Tuning a minibinder against a bacterial MIP18 family-like protein

The target, a MIP18 family-like domain-containing protein: MGIRQQVIEQIRQCFDPEIPVNVYDLGLIYEVKVRKGVVNIEMTFTSESCPSAREIPNDIRSKVCSLDDVSECNFDIVWEPEWHPRMISEDARAELGIDEDAL

The starting binder, 84 residues long: GPPPPLSEAEKEALRAELRRYLRELERKFAEILKRLRDPEVRELIRKALERIRRAIARPDITPRTVRAVKNKSFIIFNRAKKAL

The binder's second and third helices meet a site made largely of loops. The target offers nonpolar side chains, including Ile19, Pro20, Pro85 and Ile98, beside the hydroxyls of Thr46 and Ser47 and the acidic Glu18, Glu48 and Glu82. Every structure and outcome here is computed, and none rests on a binding measurement. Substituted residues always belong to the binder, and the partners they touch to the target.

The first design makes R64H and F74V. Arg64 forms salt bridges with the target's Glu48 and Glu82, while Phe74 lies against Pro85, Ile98, Ala102 and Leu103. The pair is predicted to weaken binding, and the complex cannot be modelled reliably. Histidine is mostly neutral and valine is small, so both charge pairing and nonpolar coverage may suffer.

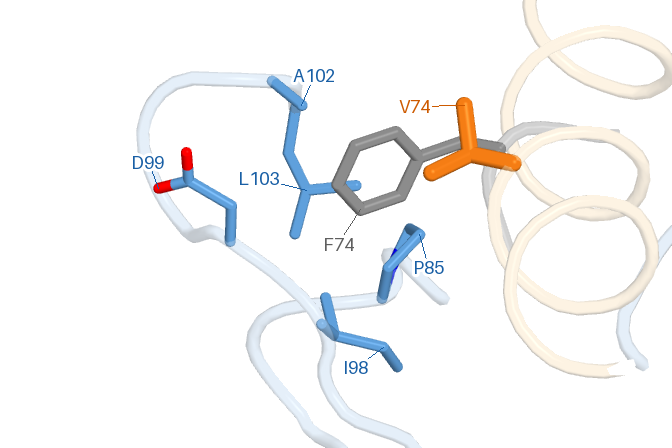
F74V near the target's Pro85, Ile98 and Leu103, with the old side chain gray, the new one orange and target residues blue. Dashes in these pictures mark polar contacts in a single prediction; the text goes by what most predictions agree on, which may be fewer bonds.

Again from the start, F74V is paired with I75W. Beside Phe74's patch, Ile75 nestles among the target's Ile19, Trp83, Pro85, Ile88 and Ile98. Predicted binding weakens sharply, with no dependable placement. Tryptophan may be too bulky for the space isoleucine fills.

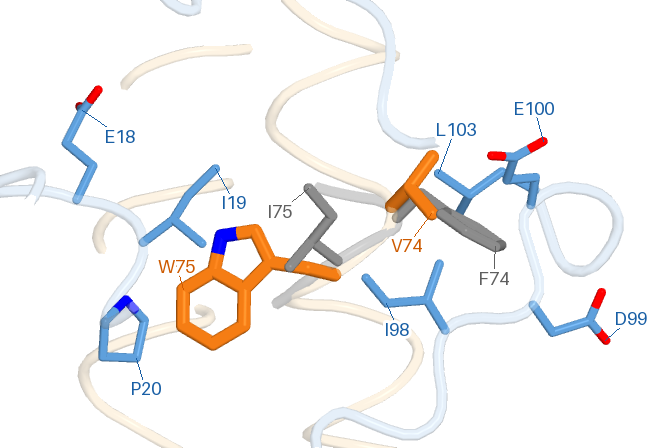
I75W and F74V near the target's Ile19, Pro20 and Ile98.

L44E and F74N replace the leucine touching the target's Pro20 and the ring covering Ile98 and its neighbors. They are predicted to weaken binding greatly, leaving the pose uncertain. Polar groups probably give up water here without finding partners in return.

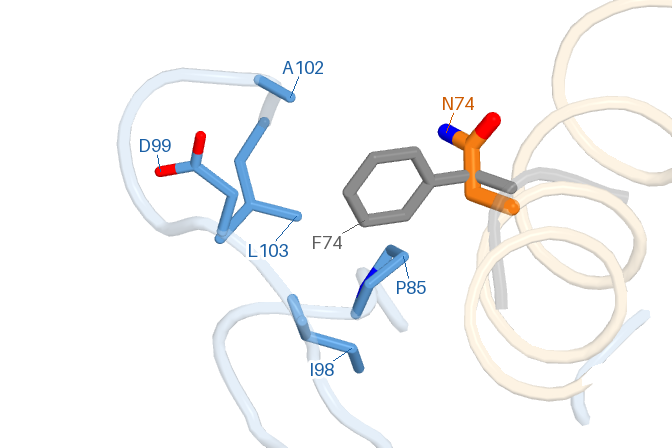
F74N, overlaid on the earlier pose, near the target's Pro85, Ile98 and Leu103.

Next come L44N and N71S, at residues resting on the target's Pro20 and Pro85, respectively. Binding is predicted to be much weaker, and no clear arrangement emerges. Both prolines may lose cover, though the two effects cannot be separated.

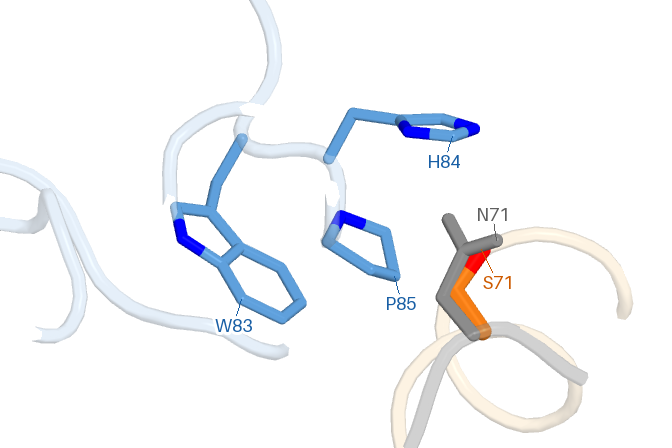
N71S beside the target's Trp83, His84 and Pro85.

R64Y and R67Y exchange the arginines that pair with the target's Glu82, and in Arg64's case with Glu48 too. The prediction is a large loss of binding, without a trustworthy pose. Tyrosine can donate a hydrogen bond but lacks the positive charge this acidic patch seems to favor.

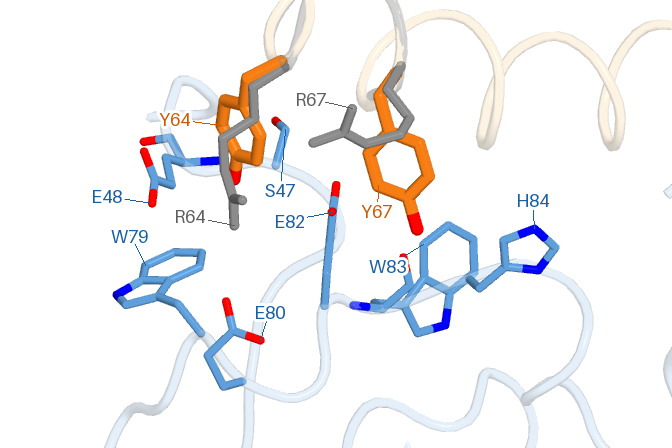
R64Y and R67Y, overlaid on the earlier pose, near the target's Glu48, Glu80 and Glu82.

R58K alters a loop residue that grazes the target's Ser49, and I75L alters the isoleucine between Ile19 and Pro85. Together they are predicted to weaken binding severely, and the placement is unreliable. Both swaps preserve chemical character, so shape may matter: leucine branches farther from the backbone than isoleucine.

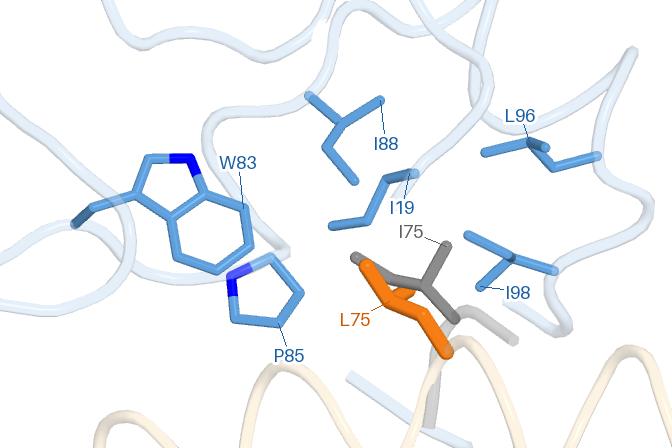
I75L among the target's Ile19, Trp83, Pro85 and Ile88.

Another design combines R51H, K70E and R79I. Arg51 forms a salt bridge with the target's Glu18, Lys70 has no lasting partner, and Arg79 only brushes Leu96. This set is predicted to strengthen binding greatly and becomes the best design so far. His51 hydrogen-bonds to the target's Ser47 and Ser49, Ile79 settles against Pro20 and Leu96, and Glu70 stays free. The binder's Arg54 now pairs with Glu18 and its Lys47 bonds to the backbone of Pro17, while its Lys72 leaves Thr46. The gain plausibly comes from matching polar groups to serines and hydrocarbon to a nonpolar patch, though no substitution is tested alone.

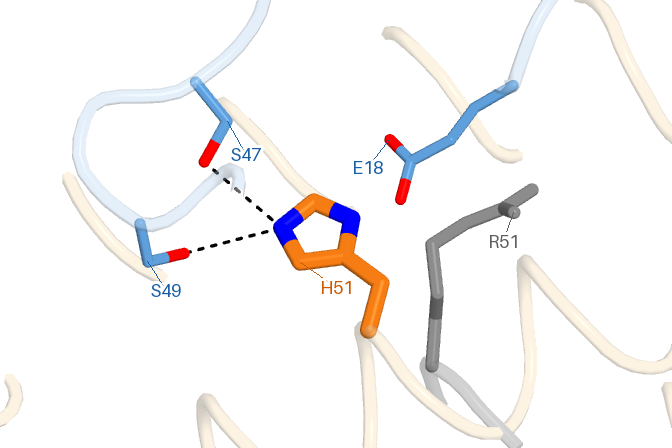
R51H near the target's Glu18, Ser47 and Ser49.

On this new background come R54Q, A68L and F74Y. Arg54 touches the target's Glu18 and Pro51, Ala68 touches Ser47, and Phe74 covers Pro85, Ile98 and Ala102. Predicted binding falls steeply. Gln54 merely skims Ser49, and Tyr74 leaves Pro85 while reaching Leu103 and the backbone of Asp99. Leu68 extends to Glu48 and Glu82, and the binder's Arg64 loses contacts with Trp79, Glu80 and Glu82. Lost salt bridges and crowding by leucine are plausible causes.

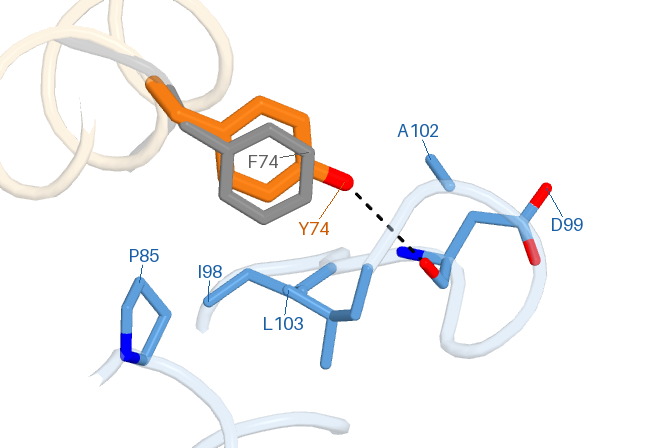
F74Y near the target's Pro85, Ile98, Asp99 and Leu103.

L44Q, H51R and K72R change Leu44 on the target's Pro20, His51 at Ser47 and Ser49, and Lys72, which touches Ile19 and pairs with Glu18. The combination is predicted to weaken binding. Gln44 keeps Pro20, both new arginines pair with Glu18, and Arg72 also reaches Thr46 and Ser47. However, the binder's Arg54 loses Glu18 and its Lys47 loses Pro17. The arginines may simply compete for the same carboxylate.

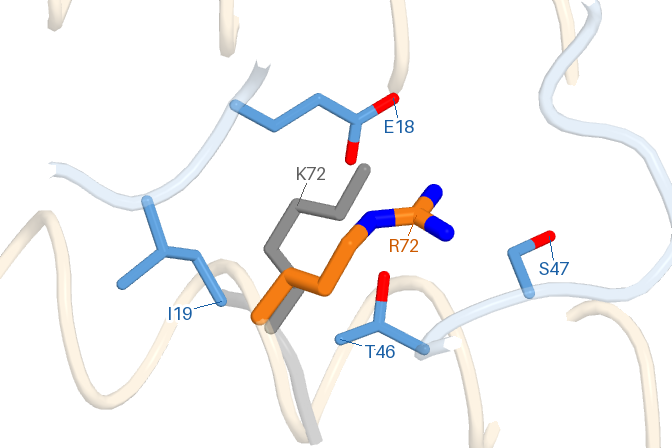
K72R near the target's Glu18, Ile19, Thr46 and Ser47.

E26R changes a residue with no regular target contact, and K72Q replaces the lysine at the target's Glu18 and Ile19. The pair is predicted to strengthen binding, making this the best design so far. Arg26 remains free, and Gln72 keeps Ile19 but gives up the salt bridge. The contacts do not explain the gain, although a neutral group may be easier to bury beside Ile19.

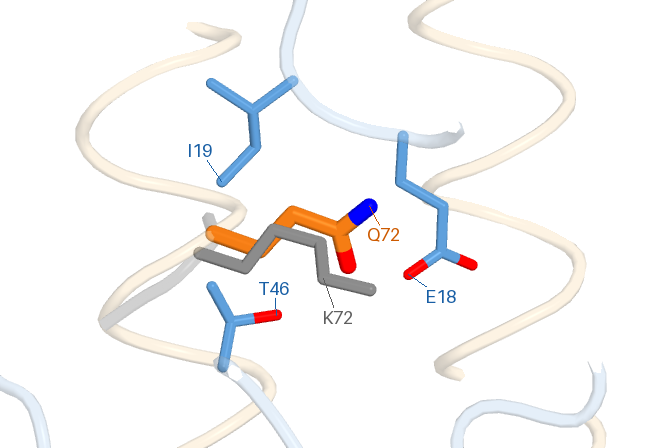
K72Q near the target's Glu18, Ile19 and Thr46.

That design then receives R58F, A68L and Q72E, at residues grazing the target's Ser49, touching Ser47 and touching Ile19, respectively. Much weaker binding is predicted. Phe58 finds no partner, and Glu72 hydrogen-bonds to Thr46 but brings its negative charge close to Glu18. Leu68 reaches Glu82, and the binder's Arg64 again loses contacts with the target's Trp79, Glu80 and Glu82. Repulsion and crowding probably outweigh the contacts that the binder's His51 gains with Glu18 and Ser49.

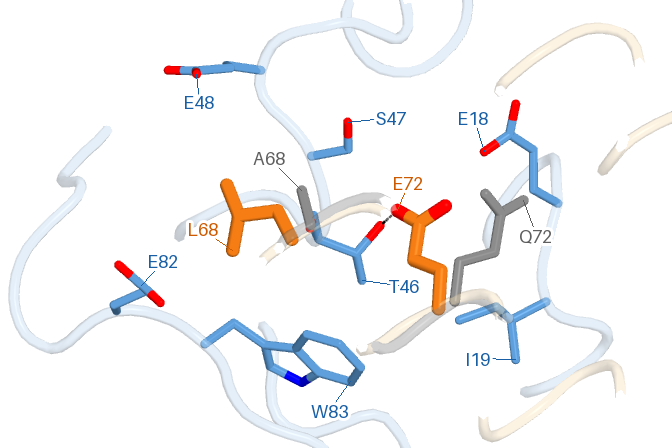
Q72E and A68L near the target's Glu18, Thr46, Ser47 and Glu82.

R54Y, N71S and K82M follow. Arg54 engages the target's Glu18, Pro51 and Ser49 backbone, Asn71 touches Trp83 and Pro85, and Lys82 bonds to the backbone of Glu95. These substitutions are predicted to weaken binding. Tyr54 keeps only Pro51, Ser71 keeps only Pro85, and Met82 lies against Leu96 and Gly97. The binder's His51 and Gln72 now hydrogen-bond to Glu18, apparently without making up for the lost interactions.

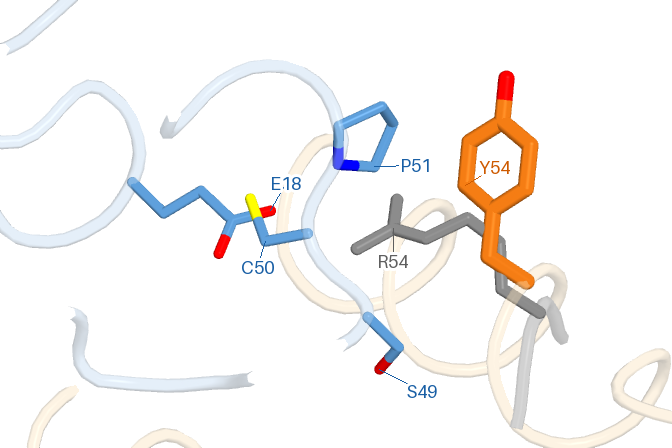
R54Y near the target's Glu18, Ser49 and Pro51.

L25N changes a leucine with no persistent target contact, and H51K replaces the histidine bonded to the target's Ser47. Predicted binding drops heavily, and the pose is unresolved. Lysine may fit the serines poorly, or asparagine may destabilize the binder's first helix.

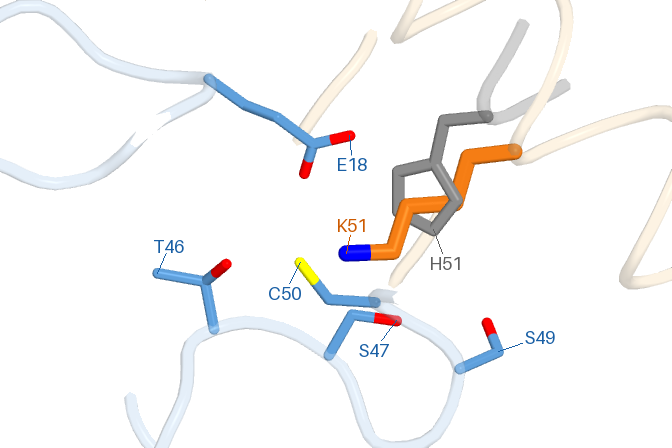
H51K, overlaid on the earlier pose, near the target's Glu18, Ser47 and Ser49.

R54W, F74Y and I75T alter the arginine paired with the target's Glu18 and the neighboring residues that cover Pro85 and its nonpolar surroundings. The trio is predicted to weaken binding greatly and yields no convincing complex. Removing a charge while adding hydroxyls to a greasy patch probably mismatches both regions.

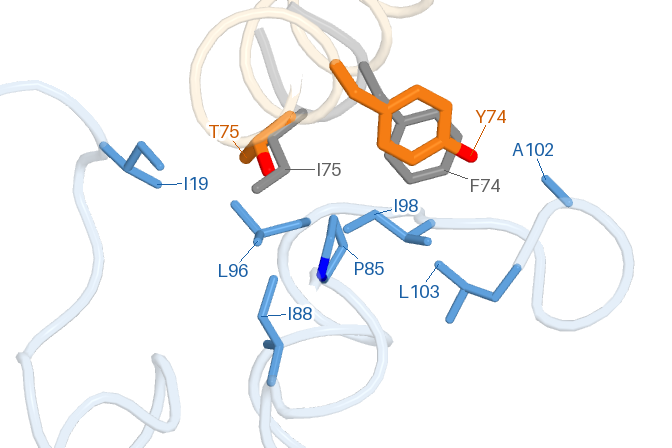
I75T and F74Y, overlaid on the earlier pose, near the target's Ile19, Pro85 and Ile98.

K28L and E50D change residues without stable target partners, while Q72I replaces the glutamine on the target's Ile19. This design is predicted to strengthen binding and becomes the best design so far. Leu28 and Asp50 stay free, and Ile72 rests on Thr46. The binder's His51 nestles against Ser47 and Ser49, and its Arg58 bonds to the backbone of Glu48. A compact, uncharged residue at 72 may let this loop sit closer, though the other substitutions could contribute.

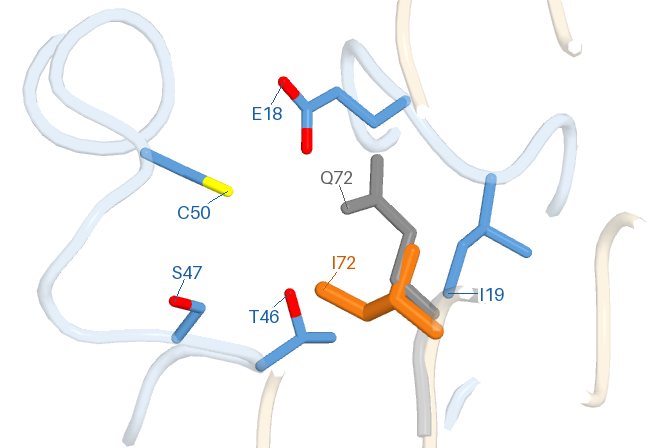
Q72I near the target's Ile19, Thr46 and Ser47.

Building on it, L44Y, K47L and K82Y replace the leucine on the target's Pro20 and the lysines bonded to the backbones of Pro17 and Glu95. Binding is predicted to weaken markedly, with the placement in doubt. Leucine's side chain cannot donate a hydrogen bond, and the tyrosines may fit poorly.

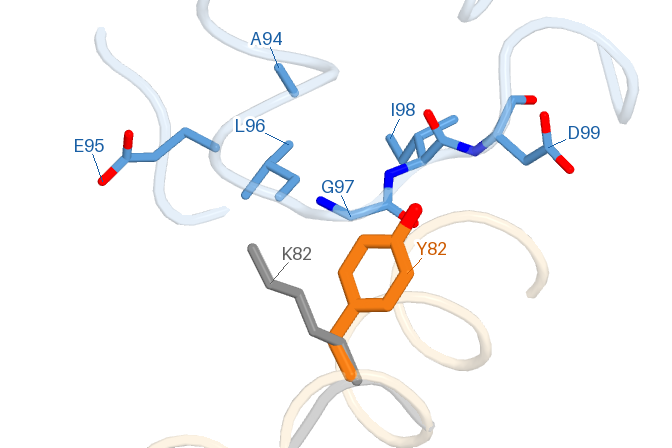
K82Y, overlaid on the earlier pose, near the target's Glu95, Leu96 and Gly97.

L44N, H51M and N78T alter Leu44 on the target's Pro20, His51 at the serines, and Asn78, which lightly skirts Leu96 through Asp99. The predicted result is far weaker binding and no settled pose. Methionine cannot reproduce histidine's hydrogen bonding, and asparagine probably covers proline less well than leucine.

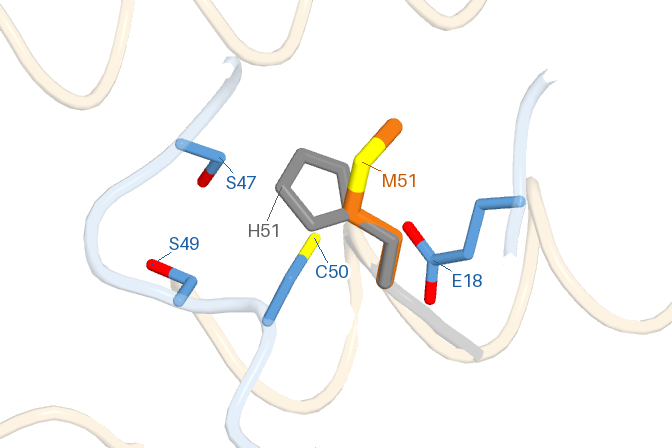
H51M, overlaid on the earlier pose, near the target's Ser47 and Ser49.

R54L and R64I replace the arginine serving the target's Glu18, Ser49 and Pro51 and the one serving Trp79, Glu80 and Glu82. They are predicted to weaken binding drastically, and the complex is again uncertain. Hydrocarbon side chains can supply neither the salt bridges nor the backbone hydrogen bonds.

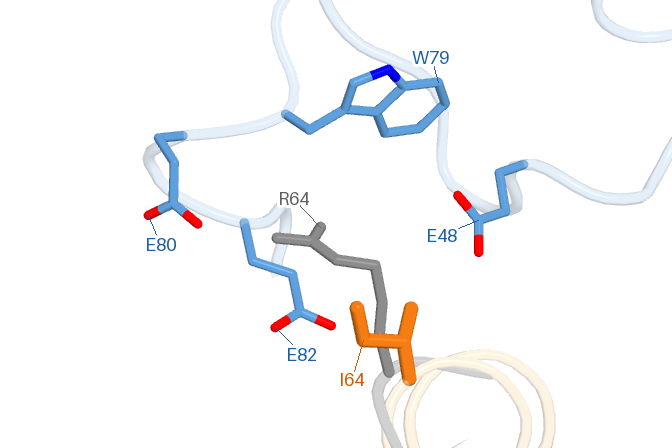
R64I near the target's Glu48, Trp79, Glu80 and Glu82.

The best design overall carries E26R, K28L, E50D, R51H, K70E, K72I and R79I. Its interface is modelled with confidence, and it is predicted to bind much more strongly than the start.

Its sequence: GPPPPLSEAEKEALRAELRRYLRELRRLFAEILKRLRDPEVRELIRKALDHIRRAIARPDITPRTVRAVENISFIIFNIAKKAL

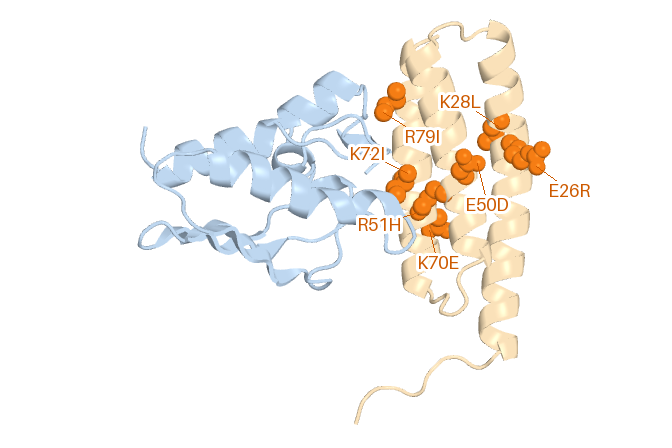
The final complex, with the target pale blue, the binder pale orange and the side chains that differ from the start as orange spheres.

For this target, the predictions favor a nonpolar center with positive charges around it, although substitutions always come in groups and each position's role is inferred. The binder's Phe74 and Ile75 cover the target's patch around Ile19, Pro85 and Ile98, with Asn71 also on Pro85, Leu44 on Pro20, and Ile79 on Pro20 and Leu96. Near the target's Thr46 to Ser49, the binder does best with a small Ala68, an uncharged Ile72 and a hydrogen-bonding His51. Its Arg54 pairs with the target's Glu18, Arg58 with Glu48, Arg64 with Glu80 and Glu82, and Arg67 with Glu82, while its Lys47 and Lys82 bond to the target's backbone.

The predictions argue against polar or reshaped side chains at binder positions 44, 74 and 75, extra bulk at 68, and removing the charge at 54 or 64. They also disfavor an acid at 72, or additional arginines crowding the target's Glu18.